# Antibody Fv variants against a bacterial S4 domain protein

The target was a bacterial RNA-binding S4 domain-containing protein.

Target sequence (residues cited without a prefix): MEEIRITTEYIKLDALLKLCGVVITGGQAKAAIQDGHVQVNGELCTMRGRKIRAGDSVQVAGRGFKVEKCL

Starting Fv (heavy chain H: and light chain L:, each numbered sequentially): VH: QITLKESGPTLVKPTQTLTLTCTFSGFSLSTSTVEVSWIRQPPGKALEWLALIFLRIKLTNNPSLKSRLTVTKDTSKNQVVLTMTNMDPVDTATYYCARTFNGMTFDYWGQGTLVTVSS VL: DIQMTQSPSSLSTSVGDRVTITCRASQGIKKRLAWYQQKPGKAPKLLIYEASKLQSGVASRFSGSGSGTDFTFTISSLQPEDVATYFCQQLLDHPGTFGQGTKLEIK

Predicted complex (target, then binder):
Amino acid sequence: MEEIRITTEYIKLDALLKLCGVVITGGQAKAAIQDGHVQVNGELCTMRGRKIRAGDSVQVAGRGFKVEKCL
Amino acid sequence: QITLKESGPTLVKPTQTLTLTCTFSGFSLSTSTVEVSWIRQPPGKALEWLALIFLRIKLTNNPSLKSRLTVTKDTSKNQVVLTMTNMDPVDTATYYCARTFNGMTFDYWGQGTLVTVSS
Amino acid sequence: DIQMTQSPSSLSTSVGDRVTITCRASQGIKKRLAWYQQKPGKAPKLLIYEASKLQSGVASRFSGSGSGTDFTFTISSLQPEDVATYFCQQLLDHPGTFGQGTKLEIK
């Protein structure tokens, strides 16, 4: 499980995938999410605009990311 | 209609390198997000996940297989390639490529190809 | 790795009978479980995902239930074409491990 630190209250799911380096473009992020490749907190999520906050976990293609607040 | 087809040698000698190709039809790797896995099934035994490739993510089964497996894609040929080094008779199995759906389930499978490793 | 244990290893029953197969995970996996059917010489076919959700195009006689560590797969009325090996797969952690399978035969 990799940690991803954010400085804001939340990050949108599509932006998180770009931040993690899973995708290069927003279009790739949109396609990955809408095609059912992404889970949030263990549940399938197809909403690219889903707000991801500290404490949330995101799974994509067998990789997990735990979102944390910057100190 | 999406189809997957495995191709490659059916007989490999011990210590040789196996290269298998998964070719997609009805779908473009260059314009779509497709998560592809390689899975094998030794005769009479359970399925074993080997590797996956998705966008910038490549994963391989660990520990003993990690150093032996490479997965790549060629979007211009609509292909995903598995390379497995230092083959051994225990690697004799039917090898499948499959598309992943809803997290880790496999909703489209190739027909499979039996690879026998013997002298 | 999360180990998946299926029971029974084989089963012989009659057309029209209710068939039940169980799968136990070595740790809690919530509802993250799939069931597959594999006929001899063929690739597996996904029947059920998320423990109980029927894949599109799969007959309604197939069903699944359970959560945590104990899961059940049911065929409400066995048909001749259901002769196959059935596998569970955990979907919580990578790699998604498979059960050893249950061979289903008709008497």

All structures were computed rather than measured, so every effect on binding is a prediction.

## Round 1: H:N102K + H:M104S

H:N102K + H:M104S increased predicted affinity over the starting design and became the running best. In CDR-H3, H:Asn102 had only grazed Gly36 and Leu44, whereas lysine rested against Leu44, plausibly through its long aliphatic stem. Neither residue at H:104 made a lasting contact. Elsewhere, H:Thr100 gained contact with His37, and H:Thr33 lost its hydrogen bond to Asp35.

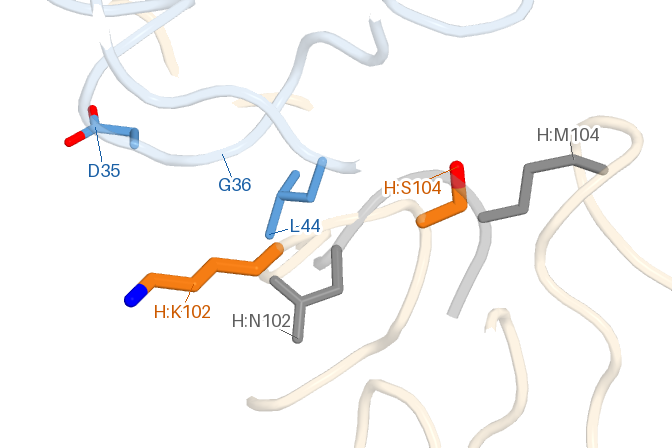
H:N102K + H:M104S, with old side chains in gray, new ones in orange, and target residues Asp35, Gly36 and Leu44 in blue. Only one of the repeated predictions is pictured each time, with dashes for its possible hydrogen bonds; the text counts only contacts that most of the models share.

## Round 2: H:F54D + H:T100Y

H:F54D + H:T100Y was a far poorer predicted binder than the running best. H:Phe54 in CDR-H2 had lain against Ala32, His37 and Ala61, and H:Thr100 in CDR-H3 against His37. The variant could not be placed reliably. A charge on this largely nonpolar patch, or crowding by tyrosine, may have been responsible.

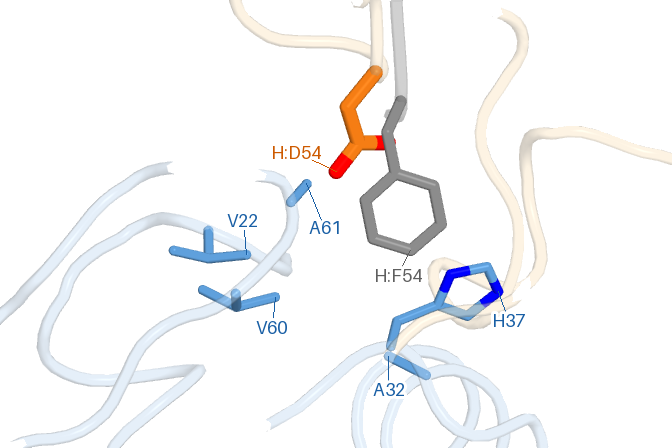
H:F54D overlaid on the earlier pose, near Ala32, His37, Val60 and Ala61.

## Round 3: H:F54S + H:L59Y

Predicted affinity decreased sharply with H:F54S + H:L59Y. The pair replaced both the H:Phe54 ring and a CDR-H2 leucine that had contacted Gly62 and Arg63, and no dependable binding mode emerged. Loss of the ring was a plausible cause shared with round 2, although neither round isolated it.

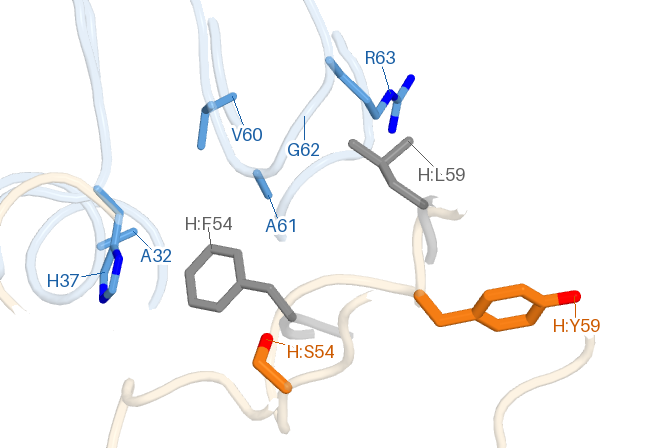
H:F54S + H:L59Y with Ala32, His37, Ala61, Gly62 and Arg63.

## Round 4: H:L55W + L:H94E

H:L55W + L:H94E was expected to hurt binding. H:Leu55 in CDR-H2 had touched Val23, and L:His94 in CDR-L3 had touched Gly62. Because the variant's placement was uncertain, contacts could not show whether the added bulk or the new charge mattered.

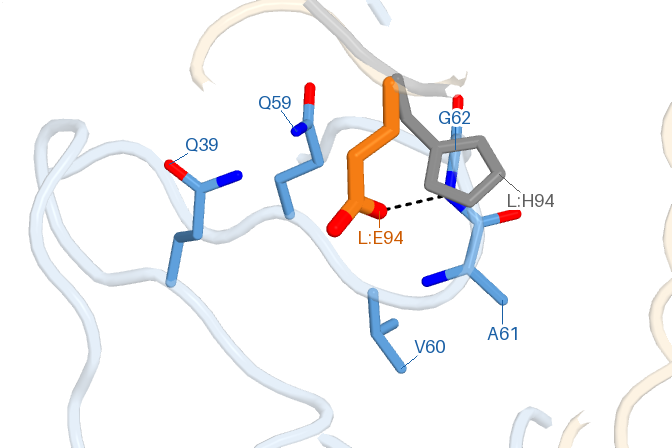
L:H94E near Gln59, Ala61 and Gly62.

## Round 5: H:L52Y + L:H94S

H:L52Y + L:H94S was predicted to be severely damaging. H:Leu52 in CDR-H2 and L:His94 had covered the adjacent loop residues Ala61 and Gly62. Tyrosine may have been too large there, or serine too short, but no reliable complex was available to confirm either idea.

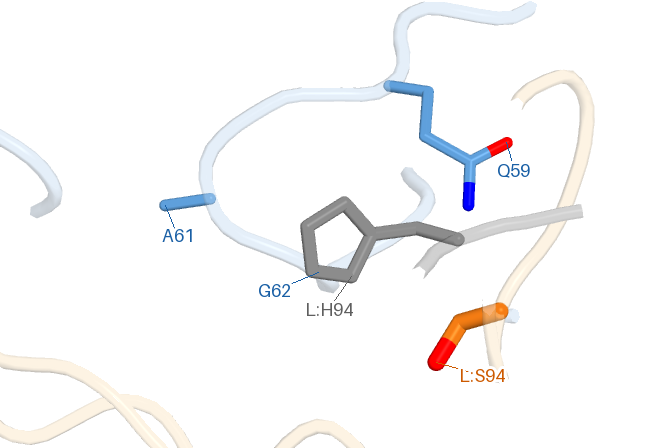
L:H94S beside Gln59, Ala61 and Gly62.

## Round 6: H:L55K + L:R32K

H:L55K + L:R32K gave a much poorer predicted binder, with no well-defined position on the target. L:Arg32 in CDR-L1 had hydrogen-bonded to Gln39 and lain against Gln39 and Gly42. Lysine kept its charge but lacked the flat guanidinium group, while the other mutation put a charge where leucine had met Val23.

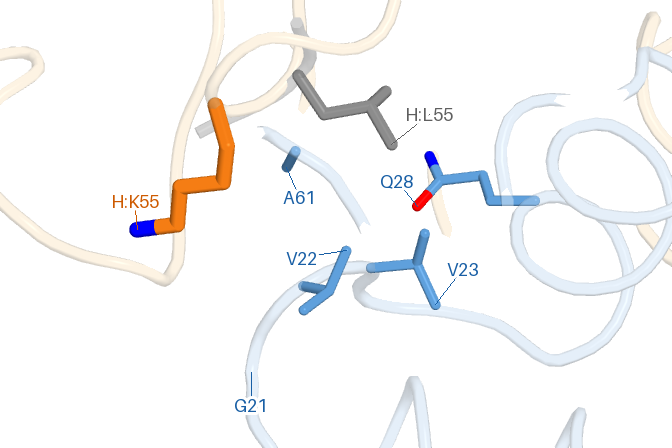
H:L55K near Val22, Val23 and Gln28.

## Round 7: L:R32H

On its own, L:R32H decreased predicted affinity. The complex was too uncertain to assign new contacts. Histidine is shorter than arginine and mostly neutral, so it probably could not reproduce the interactions with Gln39 and Gly42. A need for arginine's reach and hydrogen-bonding geometry would also fit round 6.

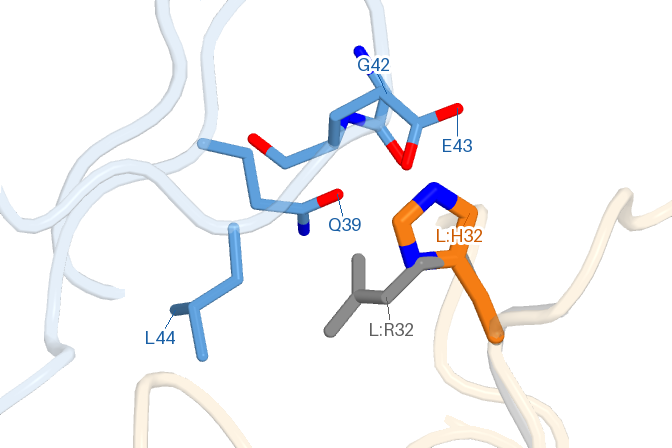
L:R32H overlaid on the earlier pose, with Gln39, Gly42, Glu43 and Leu44.

## Round 8: H:L59E

On its own, H:L59E increased predicted affinity, and it joined the running best. Leucine had contacted Gly62 and Arg63, whereas glutamate kept only Arg63. Its negative charge likely suited that arginine, although this model showed no salt bridge between them. One did appear elsewhere, between L:Lys30 and Glu43.

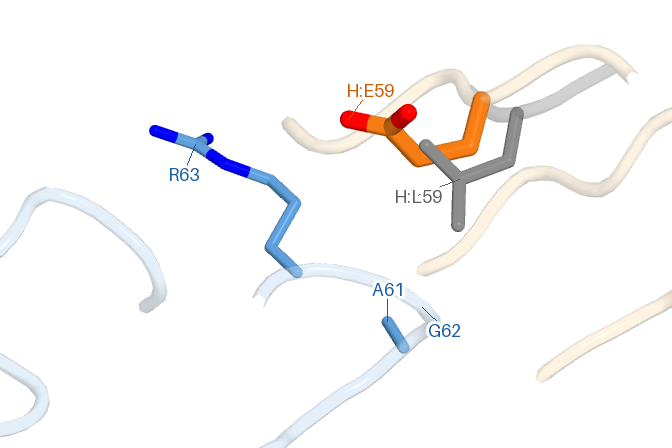
H:L59E beside Ala61, Gly62 and Arg63.

## Round 9: H:L52V + H:T100A

H:L52V + H:T100A was predicted to be advantageous and was carried forward. Valine retained the Ala61 contact, while alanine only brushed His37. H:Arg56 gained packing and a backbone-to-backbone hydrogen bond with Val22, and H:Ile57 reached Val60. In exchange, H:Leu55 left Val23, and Gln39 lost its packing with L:Arg32 and its hydrogen bond to the L:Leu91 backbone. The smaller side chains may have let CDR-H2 settle more closely.

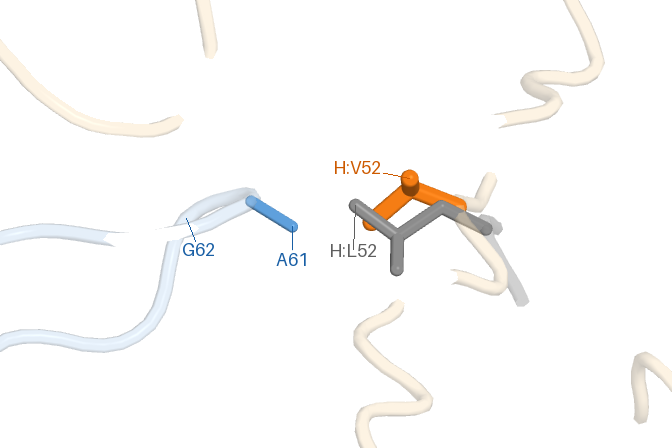
H:L52V next to Ala61 and Gly62.

## Round 10: H:R56E + H:G103K

Predicted affinity decreased steeply with H:R56E + H:G103K. In CDR-H2, glutamate kept Ile24 and touched Val23 but lost arginine's packing and backbone bond with Val22. In CDR-H3, lysine met Leu44, and its backbone bonded to Asp35 where glycine's had bonded to Gly36. Either the charge reversal or the loss of glycine's flexibility could have shifted the loops.

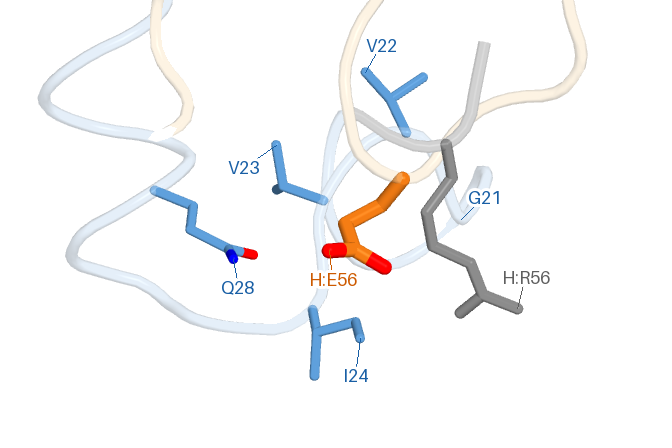
H:R56E with Val22, Val23 and Ile24.

## Round 11: H:E35V + H:F101H

H:E35V + H:F101H was a poorer predicted binder. H:Glu35 in CDR-H1 had hydrogen-bonded to His37 and touched Ala61, whereas nonpolar valine merely leaned on His37. Histidine at H:101 in CDR-H3 preserved the contact with target Asp35, which made the valine the likelier cause. H:Phe54 also left His37, and H:Arg56 lost its bond to Val22.

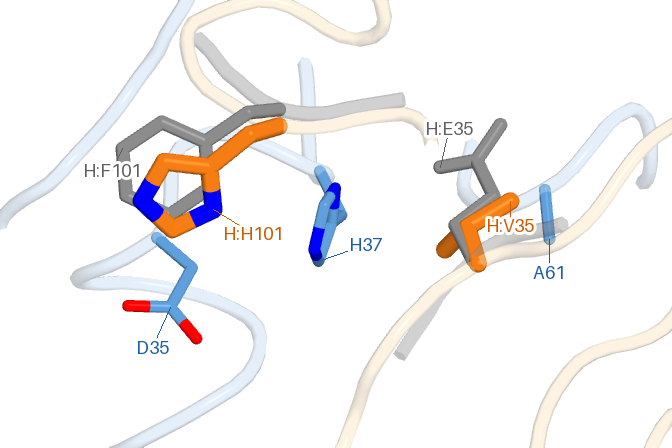
H:E35V + H:F101H with target Asp35, His37 and Ala61.

## Round 12: H:R56Y + H:S104L

H:R56Y + H:S104L was expected to hurt binding badly. Tyrosine lay across Val23, Ile24 and Gln28 without the backbone bond to Val22. Leucine found no stable partner where serine had skimmed Gly36 and His37. A salt bridge between H:Glu59 and Arg63, by then present in the running best, also disappeared, suggesting a wider displacement of CDR-H2.

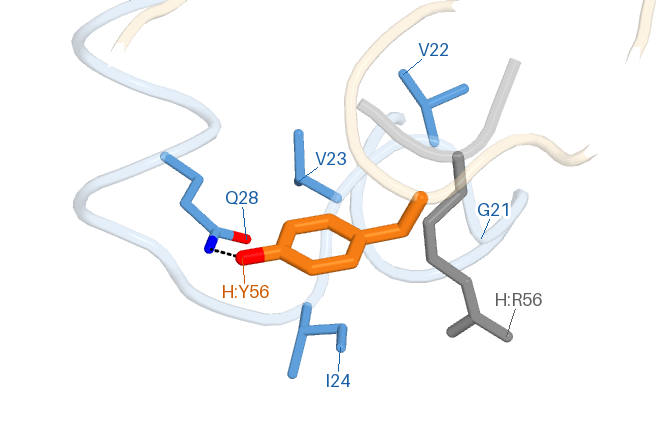
H:R56Y near Val22, Val23, Ile24 and Gln28.

## Round 13: H:R56I + L:L92Q

With H:R56I + L:L92Q, predicted affinity decreased greatly. Isoleucine contacted Val22, Val23 and Ile24, but the backbone bond was again absent. L:Leu92 in CDR-L3 had touched Gly42 and bonded through its backbone to Gln39 and Gln59, whereas glutamine scarcely reached Gln59. Nonpolar packing apparently did not compensate for the lost hydrogen bonds.

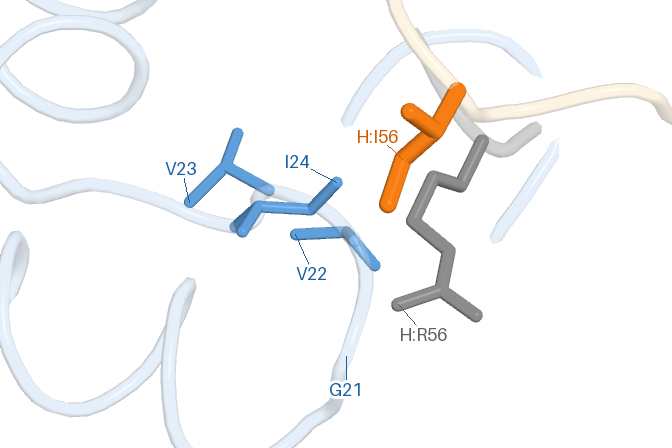
H:R56I beside Gly21, Val22, Val23 and Ile24.

## Round 14: H:V52I + H:E59A

H:V52I + H:E59A was predicted to be damaging. Isoleucine still met Ala61, but alanine gave up both the packing and the salt bridge with Arg63, and H:Arg56 detached from Val22. Given round 8, the missing carboxylate was a likely cause, though extra bulk at H:52 may have contributed.

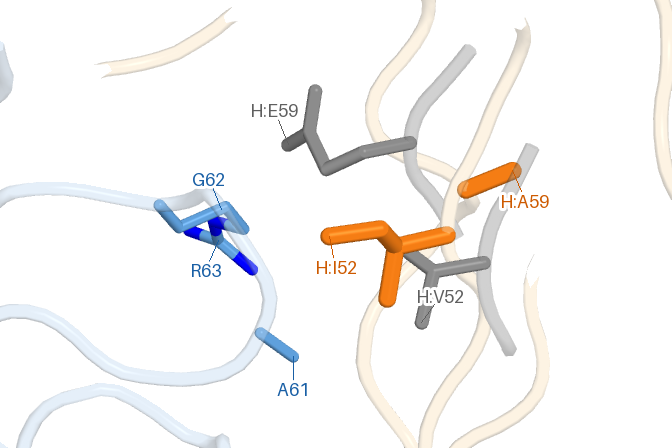
H:V52I + H:E59A with Ala61, Gly62 and Arg63.

## Round 15: H:I57Y + L:E50Y

H:I57Y + L:E50Y was a far poorer predicted binder. H:Ile57 in CDR-H2 had nestled among Val22, Val60, Ala61 and Arg63, whereas tyrosine made no persistent contact, perhaps because its ring did not fit. In CDR-L2, the other tyrosine only grazed Leu44, against which glutamate had rested. The H:Arg56 bond to Val22 was lost as well.

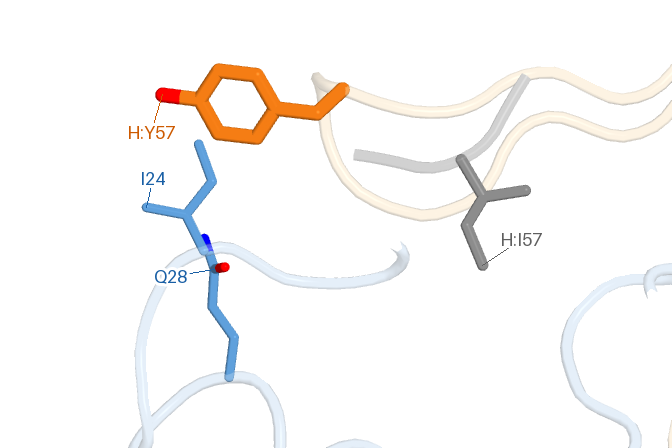
H:I57Y, with the earlier binder overlaid on the new pose, near Ile24 and Gln28.

## Final design and target preferences

The best design overall came from round 9 and carried H:L52V + H:L59E + H:T100A + H:N102K + H:M104S. It was a far better predicted binder than the starting Fv, and its interface was modeled with moderate confidence.

Final sequence: VH: QITLKESGPTLVKPTQTLTLTCTFSGFSLSTSTVEVSWIRQPPGKALEWLAVIFLRIKETNNPSLKSRLTVTKDTSKNQVVLTMTNMDPVDTATYYCARAFKGSTFDYWGQGTLVTVSS VL: DIQMTQSPSSLSTSVGDRVTITCRASQGIKKRLAWYQQKPGKAPKLLIYEASKLQSGVASRFSGSGSGTDFTFTISSLQPEDVATYFCQQLLDHPGTFGQGTKLEIK

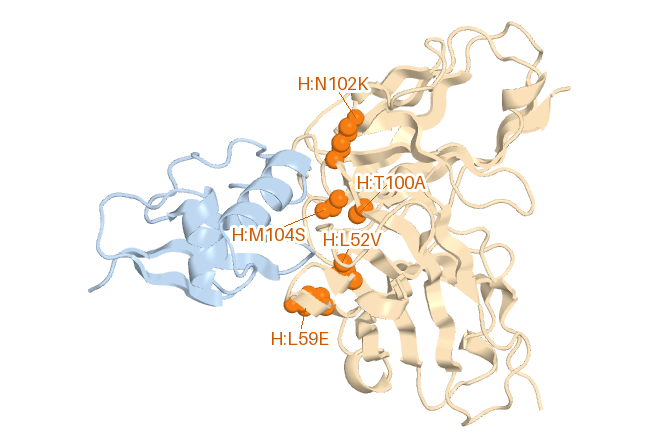
The final complex, with the target in pale blue, the binder in pale orange and side chains that differ from the start as orange spheres.

The predictions favored a closely fitting, largely nonpolar CDR-H2 around Val60 and Ala61, with a compact valine at H:52, phenylalanine at H:54 and isoleucine at H:57. An acidic residue at H:59 complemented Arg63, and arginine at H:56 was the only residue tried there that supported the backbone bond to Val22.

Around this core, the models preferred hydrogen-bonding side chains at H:Glu35 for His37 and at L:Arg32 for Gln39. L:Leu92 supplied backbone bonds to Gln39 and Gln59, and L:His94 covered Gly62. The favored CDR-H3 had small residues at H:100 and H:104, with the backbones of H:Lys102 and H:Gly103 bonded to target Asp35 and Gly36.

The predictions argued against small polar residues at H:54, tyrosine at H:52 or H:57, and replacement of H:Glu35, H:Arg56 or L:Arg32. Only H:L59E and L:R32H were tested alone, so the other preferences were inferred from paired mutations.